Mutating a nanobody against a cupin type-2 domain-containing protein

The target is a cupin type-2 domain-containing protein, or possibly one domain of it: MIGNEKYNINTDIKFEALQLIDVQQLSNQCQEKWFNQTLCQVNDSVVRLGIIQGEFHWHKHDKEDELFYVISGKLFVEVEGREIELTPNQGFMVPREVLHRTRAPERTVMLMMSGCTVTPVGD

The starting binder is a nanobody: QVQLQESGGGLVQAGGSLRLSCAASGSNFEDLGLGWYRQAPGKQRELVAHSLDEDHPVYADSVKGRFTISRDNAKNTVYLQMNSLKPEDTAVYYCNAEEWEGGLITEDYWGQGTQVTVSS

Predicted complex (target, then binder):
């Protein structure tokens, strides 16, 4: 089992219903090069903040599709032997069971949406 | 620093099996992400298998069900068992080890590679 202490991750829902979510403020307050925070739940899905500068390991999710949506920076998603570049306001959905990894050459802030059963670092 | 040495490559007929080994020296082996990659002539290096731990290996679709990654922490060795080999599996196979912290890869290490050739 991958230990949670190796990741800067918070899966507690940070914002209740009817609370403002200000992603820019949250990202400006974070100094980590990798950070993951669940923001809210919408039906059976969660919306998560992702911050990355560097490379994250190969992973997949057995039961959850995952949308990446870039707010600032540049994200590369490596999947099926090819690499997809995402810049601000671009999104890319990786279906369940699909092996992928991500990297960001510069500090990148993104939203991620997945089923609420997701283990953010993979299965 | 981690040093990696692959062994076990060679020539094998299609349908056959090989087991690759990669011995690691140095660092805390148990905490390493471990993987196998391959590169065929004129192709980009591609992932074959990767494992952050013993319980959750991941595999490229082209080898799923035929190859198995495993590790022996007592021997500081990672293995790739390759079954039902096909000519398309012909490549130089590289062992990879990754240190990581805070969700990010902080160092990675590569072996020199071992040739696997699968004849028709």
């Amino acid at each position: 089992m991958i230990g949670n202490e190796k990741y800067n991750i918070n899966t507690d829902i940070k914002f209740e219903a009817l609370q403002l979510i200000d992603v820019q403020q949250l990202s400006n307050q974070c100094q980590e090069k990798w950070f993951n925070q669940t923001l809210c739940q919408v039906n059976d899905s969660v919306v998560r903040l992702g911050i990355i500068q560097g490379e994250f390991h190969w992973h997949k999710h057995d039961k959850e599709d995952e949308l990446f949506y870039v707010i600032s920076g540049k994200l590369f998603v490596e999947v099926e032997g090819r690499e997809i570049e995402l810049t601000p306001n671009q999104g890319f959905m990786v279906p369940r069971e699909v092996l992928h990894r991500t990297r960001a050459p510069e500090r990148t802030v993104m939203l991620m949406m997945s089923g609420c059963t997701v283990t953010p670092v993979g299965d | 620093q981690v040093q990696l040495q692959e062994s076990g490559g060679g020539l094998v007929q299609a349908g056959g099996s090989l087991r690759l080994s990669c011995a690691a020296s140095g660092s805390n082996f148990e905490d390493l992400g471990l993987g196998w990659y391959r590169q065929a002539p004129g192709k980009q290096r591609e992932l074959v298998a990767h494992s952050l731990d013993e319980d959750h290996p991941v595999y490229a679709d082209s080898v799923k069900g035929r190859f198995t990654i495993s590790r022996d922490n007592a021997k500081n060795t990672v293995y790739l068992q390759m079954n039902s080999l096909k000519p398309e599996d012909t490549a130089v196979y590289y062992c990879n080890a990754e240190e990581w912290e805070g969700g990010l890869i902080t160092e990675d290490y590569w072996g020199q590679g071992t040739q696997v050739t699968v004849s028709s």

The site centres on target residues Glu55 to Lys60. Target Trp58 hydrogen bonds to binder Tyr37 and lies against binder Leu47 and His50, while target Lys60 and Leu99 meet binder Val58. From CDR3, Leu104 nestles against target Lys33, Trp34 and Ile52 to Glu55, and binder Ile105 pairs its backbone with that of target Glu55. Near the target's N-terminus, Ile2, Lys6 and Tyr7 support binder Trp100.

Numbering runs sequentially along each chain and follows no antibody scheme. All structures and changes in binding described here are computational predictions, not experimental observations.

1. D55E+L104T is predicted to bind far more weakly than the starting design. Binder Asp55, in CDR2, originally hydrogen bonds to the backbone of target Met1, and Leu104 covers the patch around target Trp34. With both changed, the nanobody has no reliable placement on the target. Shortening the leucine is a plausible cause, but this pair alone cannot separate the two effects. The starting sequence remains the working design.

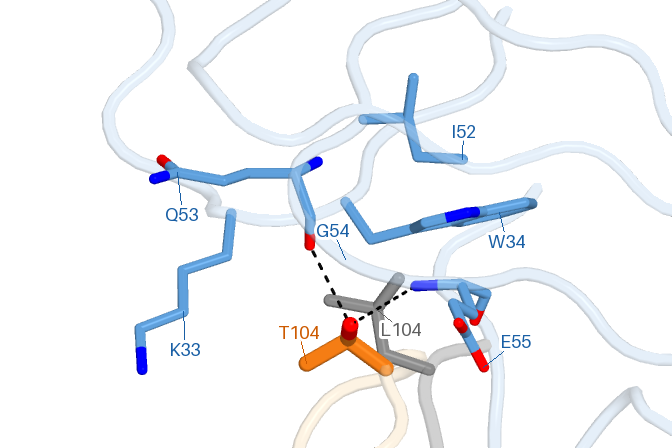
L104T beside target Lys33, Trp34 and Ile52 to Glu55, with the old side chain in gray, the new one in orange and target residues in blue. In every panel, a dashed line is a polar contact in that particular model; the discussion ignores those that don't recur across predictions.

2. With L52P, predicted affinity is lower, and the mutation is dropped. Binder Leu52, in CDR2, rests against target Ile2 and His57, whereas proline makes no lasting contact. Binder Leu104 also loses touch with target Ile52. Proline probably lacks the reach to fill this space, and it may distort the local backbone too.

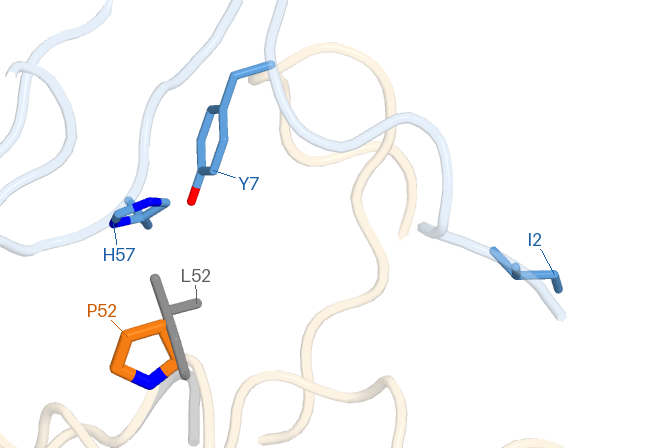
L52P with target Ile2, Tyr7 and His57.

3. G102M is predicted to be tolerated, with essentially no change in binding. This CDR3 position hydrogen bonds to target Lys6 backbone to backbone, which methionine does as well. The new side chain reaches target Asn8, while binder Leu104 loses contact with target Gln53. The main chain seems to be what matters here, and the working design keeps its glycine.

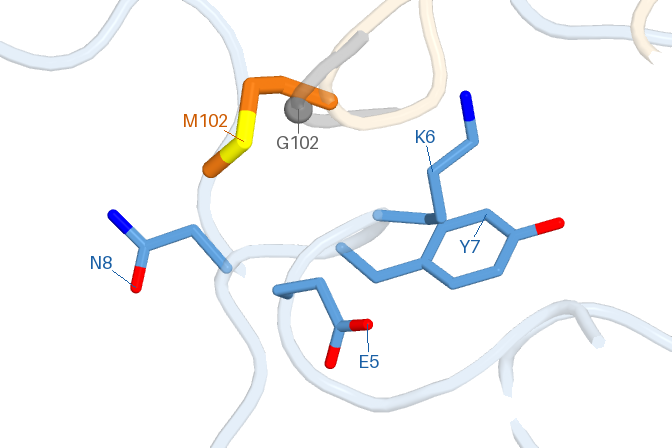
G102M alongside target Glu5, Lys6, Tyr7 and Asn8.

4. L104T on its own is predicted to destabilize the complex severely and is discarded. Leucine spans target Lys33, Trp34 and Ile52 to Glu55, but with threonine no convincing binding mode emerges. A shorter, more polar side chain presumably cannot cover the tryptophan and its neighbours. This mutation is enough to account for design 1, leaving the effect of D55E unknown.

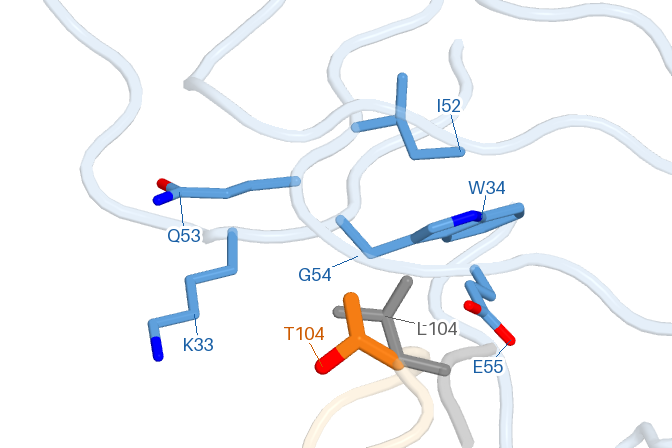
L104T against target Lys33, Trp34, Ile52, Gln53, Gly54 and Glu55.

5. With L52V+E98P, the modelled interaction gets much weaker, so neither mutation is kept. In the working design, Leu52 touches target Ile2 and His57, and CDR3 Glu98 has no persistent partner on the target. The variant's position is too uncertain to assign new contacts. Valine may be too short, or proline may bend CDR3 out of shape, and the two cannot be told apart here.

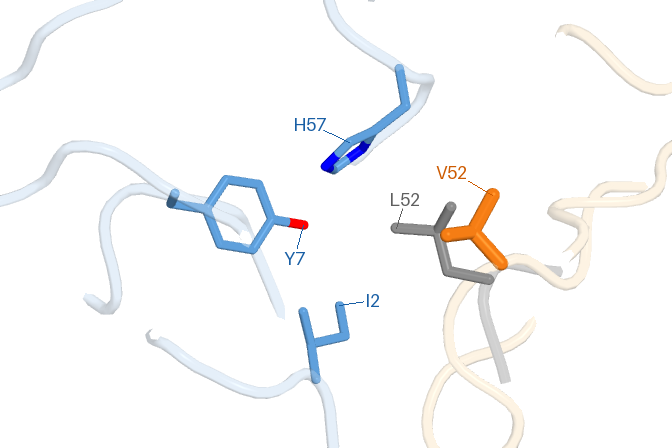
L52V laid onto the earlier design's pose, near target Ile2, Tyr7 and His57.

6. V58E is predicted to be highly damaging, and valine stays. Binder Val58, in CDR2, sits against target Lys60 and Leu99. A glutamate might seem a natural partner for the lysine, yet the mutant finds no well-defined fit. The likely explanation is that this is a nonpolar contact, where a carboxylate would have to shed water beside a leucine.

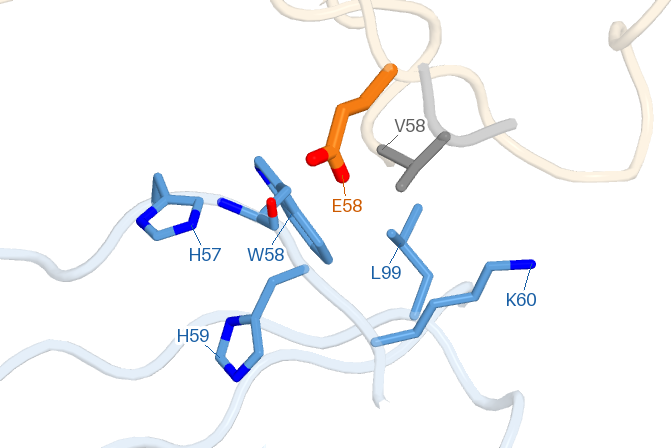
V58E among target His57, Trp58, His59, Lys60 and Leu99.

7. For G103D+L104F, predicted affinity is far lower, and the working design is unchanged. Binder Gly103 normally shares a backbone hydrogen bond with target Lys6, right beside the Leu104 contact with the target's Trp34 patch. No trustworthy complex is obtained after the change. Aspartate could strain a turn that suits glycine, or phenylalanine could be too bulky for the leucine's place, but neither is tested alone.

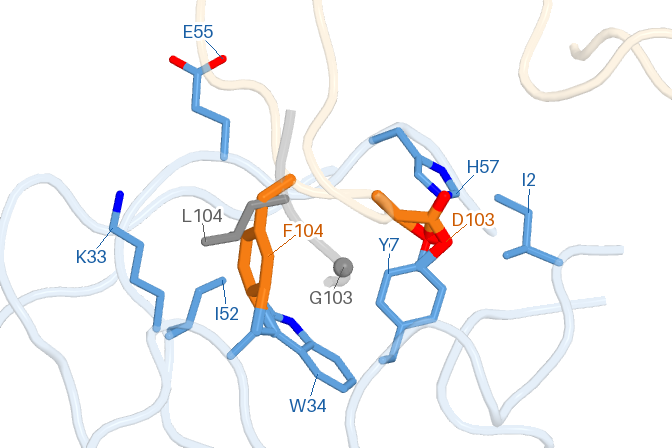
G103D+L104F with target residues including Tyr7, Lys33, Trp34 and Glu55.

8. G102Q leaves predicted affinity about the same and is not carried forward. Glutamine preserves the backbone hydrogen bond to target Lys6. Elsewhere, binder His56 picks up target Met1 and binder Leu104 lets go of target Gln53. Together with design 3, this suggests that position 102 has room for a long side chain but gains little from these two.

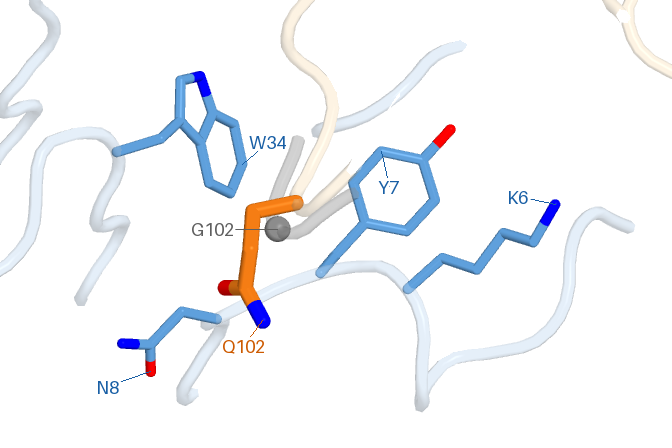
G102Q near target Lys6, Tyr7, Asn8 and Trp34.

9. I105P is predicted to bind far more weakly and is set aside. Binder Ile105 both leans on target Glu55 and hydrogen bonds to its backbone, while the proline variant cannot be placed with any certainty. Proline has no amide hydrogen to donate and restricts the main chain, so disrupted backbone pairing is a reasonable explanation.

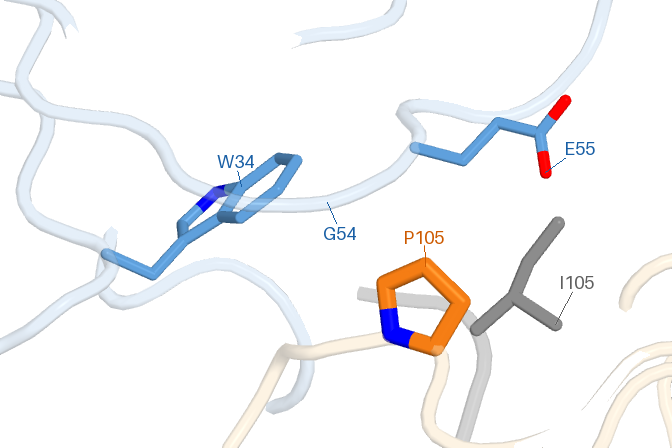
I105P next to target Trp34, Gly54 and Glu55.

10. L52I is predicted to bind more tightly and becomes the working design. Isoleucine retains the leucine's contact with target His57 but gives up target Ile2, and binder His56 now touches target Met1. These contacts do not readily explain the gain. The branched side chain may simply fit better beside His57 or help set the shape of CDR2.

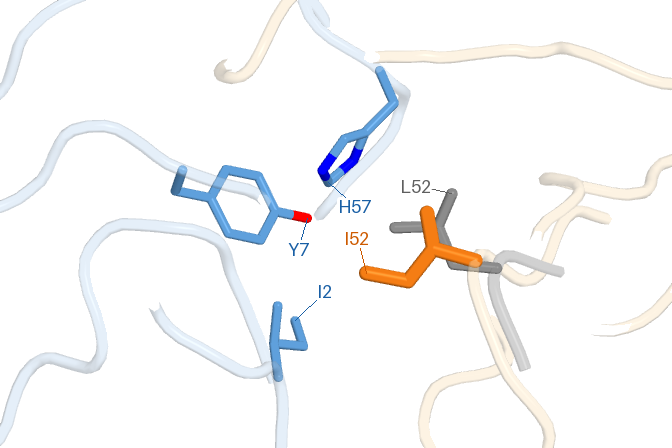
L52I beside target Ile2, Tyr7 and His57.

11. Added to L52I, H50Y is predicted to stabilize the complex and is kept. Binder His50, in CDR2, contacts only target Trp58, whereas tyrosine reaches both His57 and Trp58. In CDR3, Glu98 gains a salt bridge to target Arg101, and Ile105 also meets target His57. A backbone hydrogen bond between binder Asp31 and target Lys6 disappears, as does the contact of binder His56 with target Met1. The larger ring probably fills the centre of the interface more completely, letting CDR3 settle alongside it.

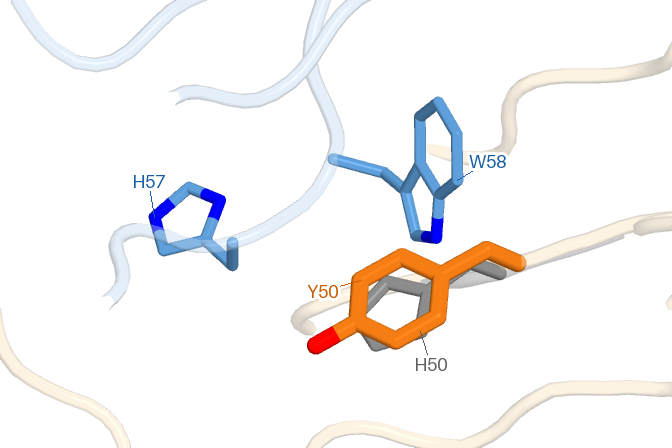
H50Y against target His57 and Trp58.

12. I52E+G102M makes the modelled interaction much weaker than that of the L52I+H50Y working design, and the pair is rejected. Beforehand, binder Ile52 touches target His57 and Gly102 bonds to the backbone of target Lys6. Afterwards, there is no dependable arrangement to inspect. Since G102M alone is neutral in the earlier background, suspicion falls on I52E, which puts a charge where a hydrophobic side chain had been.

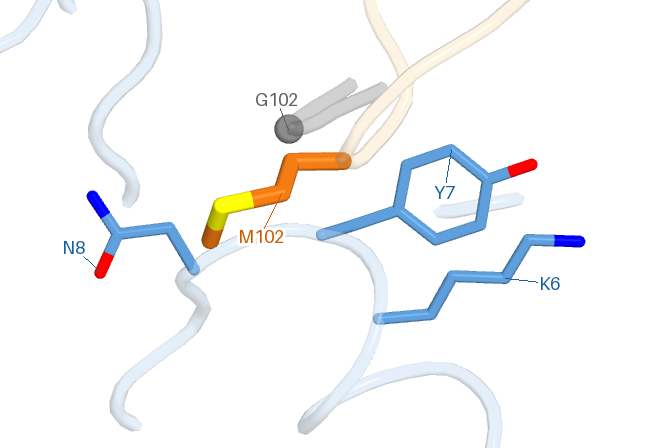
G102M with target Lys6, Tyr7 and Asn8.

13. D31E+G102K is predicted to be advantageous, and both mutations join the working design. In CDR1, Asp31 forms a salt bridge with target Lys6, but Glu31 only grazes that residue. Binder Lys102 keeps the glycine's backbone hydrogen bond to the same lysine. Nothing in these contacts accounts for the improvement, and neither mutation can be credited individually.

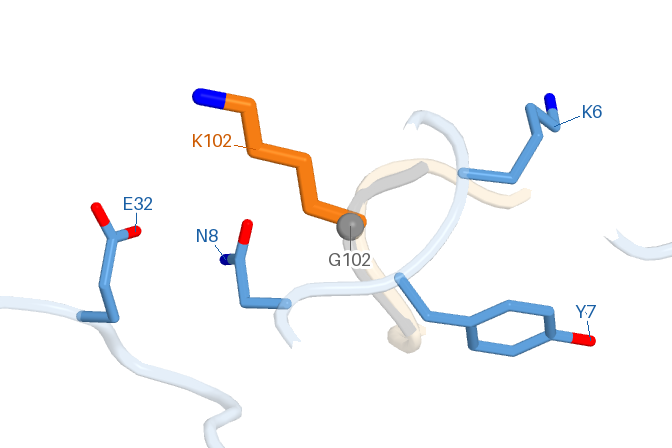
G102K near target Lys6, Tyr7, Asn8 and Glu32.

14. With H56R, predicted affinity is higher, and the mutation is carried forward. Binder His56, in CDR2, lies against target Asp123. Arginine holds that contact and adds hydrogen bonds to target Tyr7 and the backbone of target Val121. Its length and guanidinium group appear to let it link the two ends of the target chain, and its positive charge may also suit the nearby aspartate.

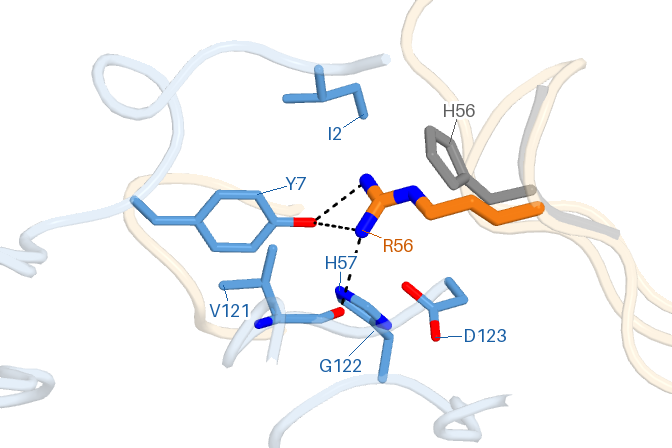
H56R among target Ile2, Tyr7, His57 and Val121 to Asp123.

15. D53E+R56Y is predicted to destabilize the complex greatly, so the working design stands. Binder Asp53 has no consistent target contact at this stage, and Glu53 gains both packing and a salt bridge with target Lys6. Binder Tyr56, however, abandons target Tyr7, Val121 and Asp123 to lie against target Met1 and hydrogen bond to its backbone. Binder Val58 also loses target His59, and binder Leu104 loses target Glu55. Removing the arginine's network probably outweighs the new salt bridge, although D53E could itself contribute to the loss.

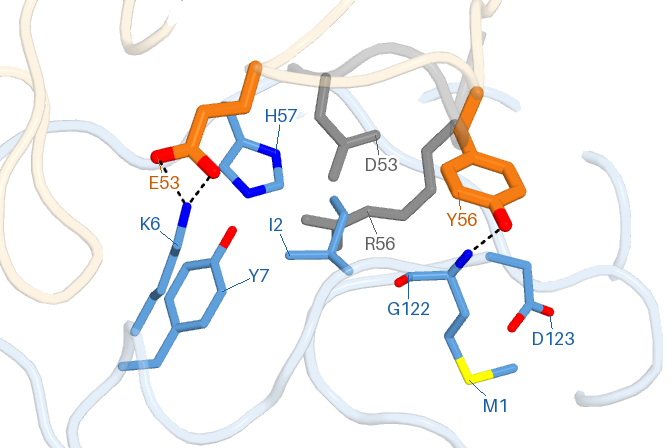
D53E+R56Y with target residues including Met1, Lys6, Tyr7 and Asp123.

The best design overall is design 14, which carries D31E+H50Y+L52I+H56R+G102K. It is predicted to bind far more tightly than the starting nanobody, and its interface is modelled with confidence.

Its sequence is: QVQLQESGGGLVQAGGSLRLSCAASGSNFEELGLGWYRQAPGKQRELVAYSIDEDRPVYADSVKGRFTISRDNAKNTVYLQMNSLKPEDTAVYYCNAEEWEKGLITEDYWGQGTQVTVSS

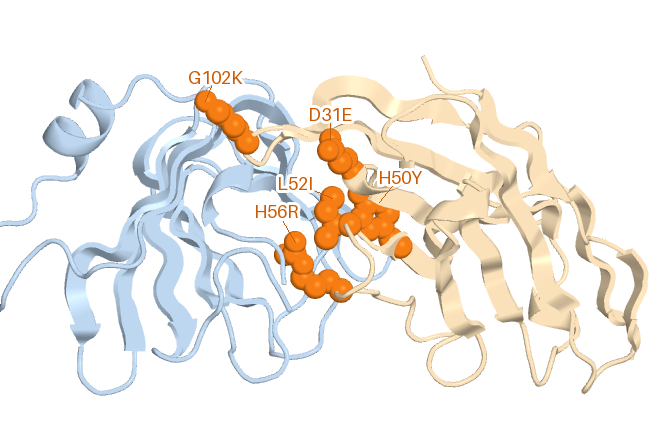
The final complex, with the target in pale blue, the binder in pale orange and the side chains that differ from the start as orange spheres.

The predictions favor a binder that surrounds target His57, Trp58 and Leu99 with aromatic and aliphatic side chains: tyrosine at 50, isoleucine at 52 and valine at 58, supported by the unchanged framework residues Tyr37 and Leu47. They also favor leucine at 104 for the target's Trp34 patch, and arginine at 56 to reach target Tyr7, Val121 and Asp123. In the preferred arrangement, binder Glu98 pairs with target Arg101, and the CDR3 backbone bonds to target Lys6 through positions 102 and 103 and to target Glu55 through Ile105. Position 102 accepts varied side chains.

The clearest things to avoid in the binder, on these predictions, are threonine at 104, glutamate at 58 and probably at 52, and proline at 52 or 105. Replacing Gly103, Glu98 or Arg56, or enlarging Leu104, also looks risky, though that evidence comes only from paired mutations.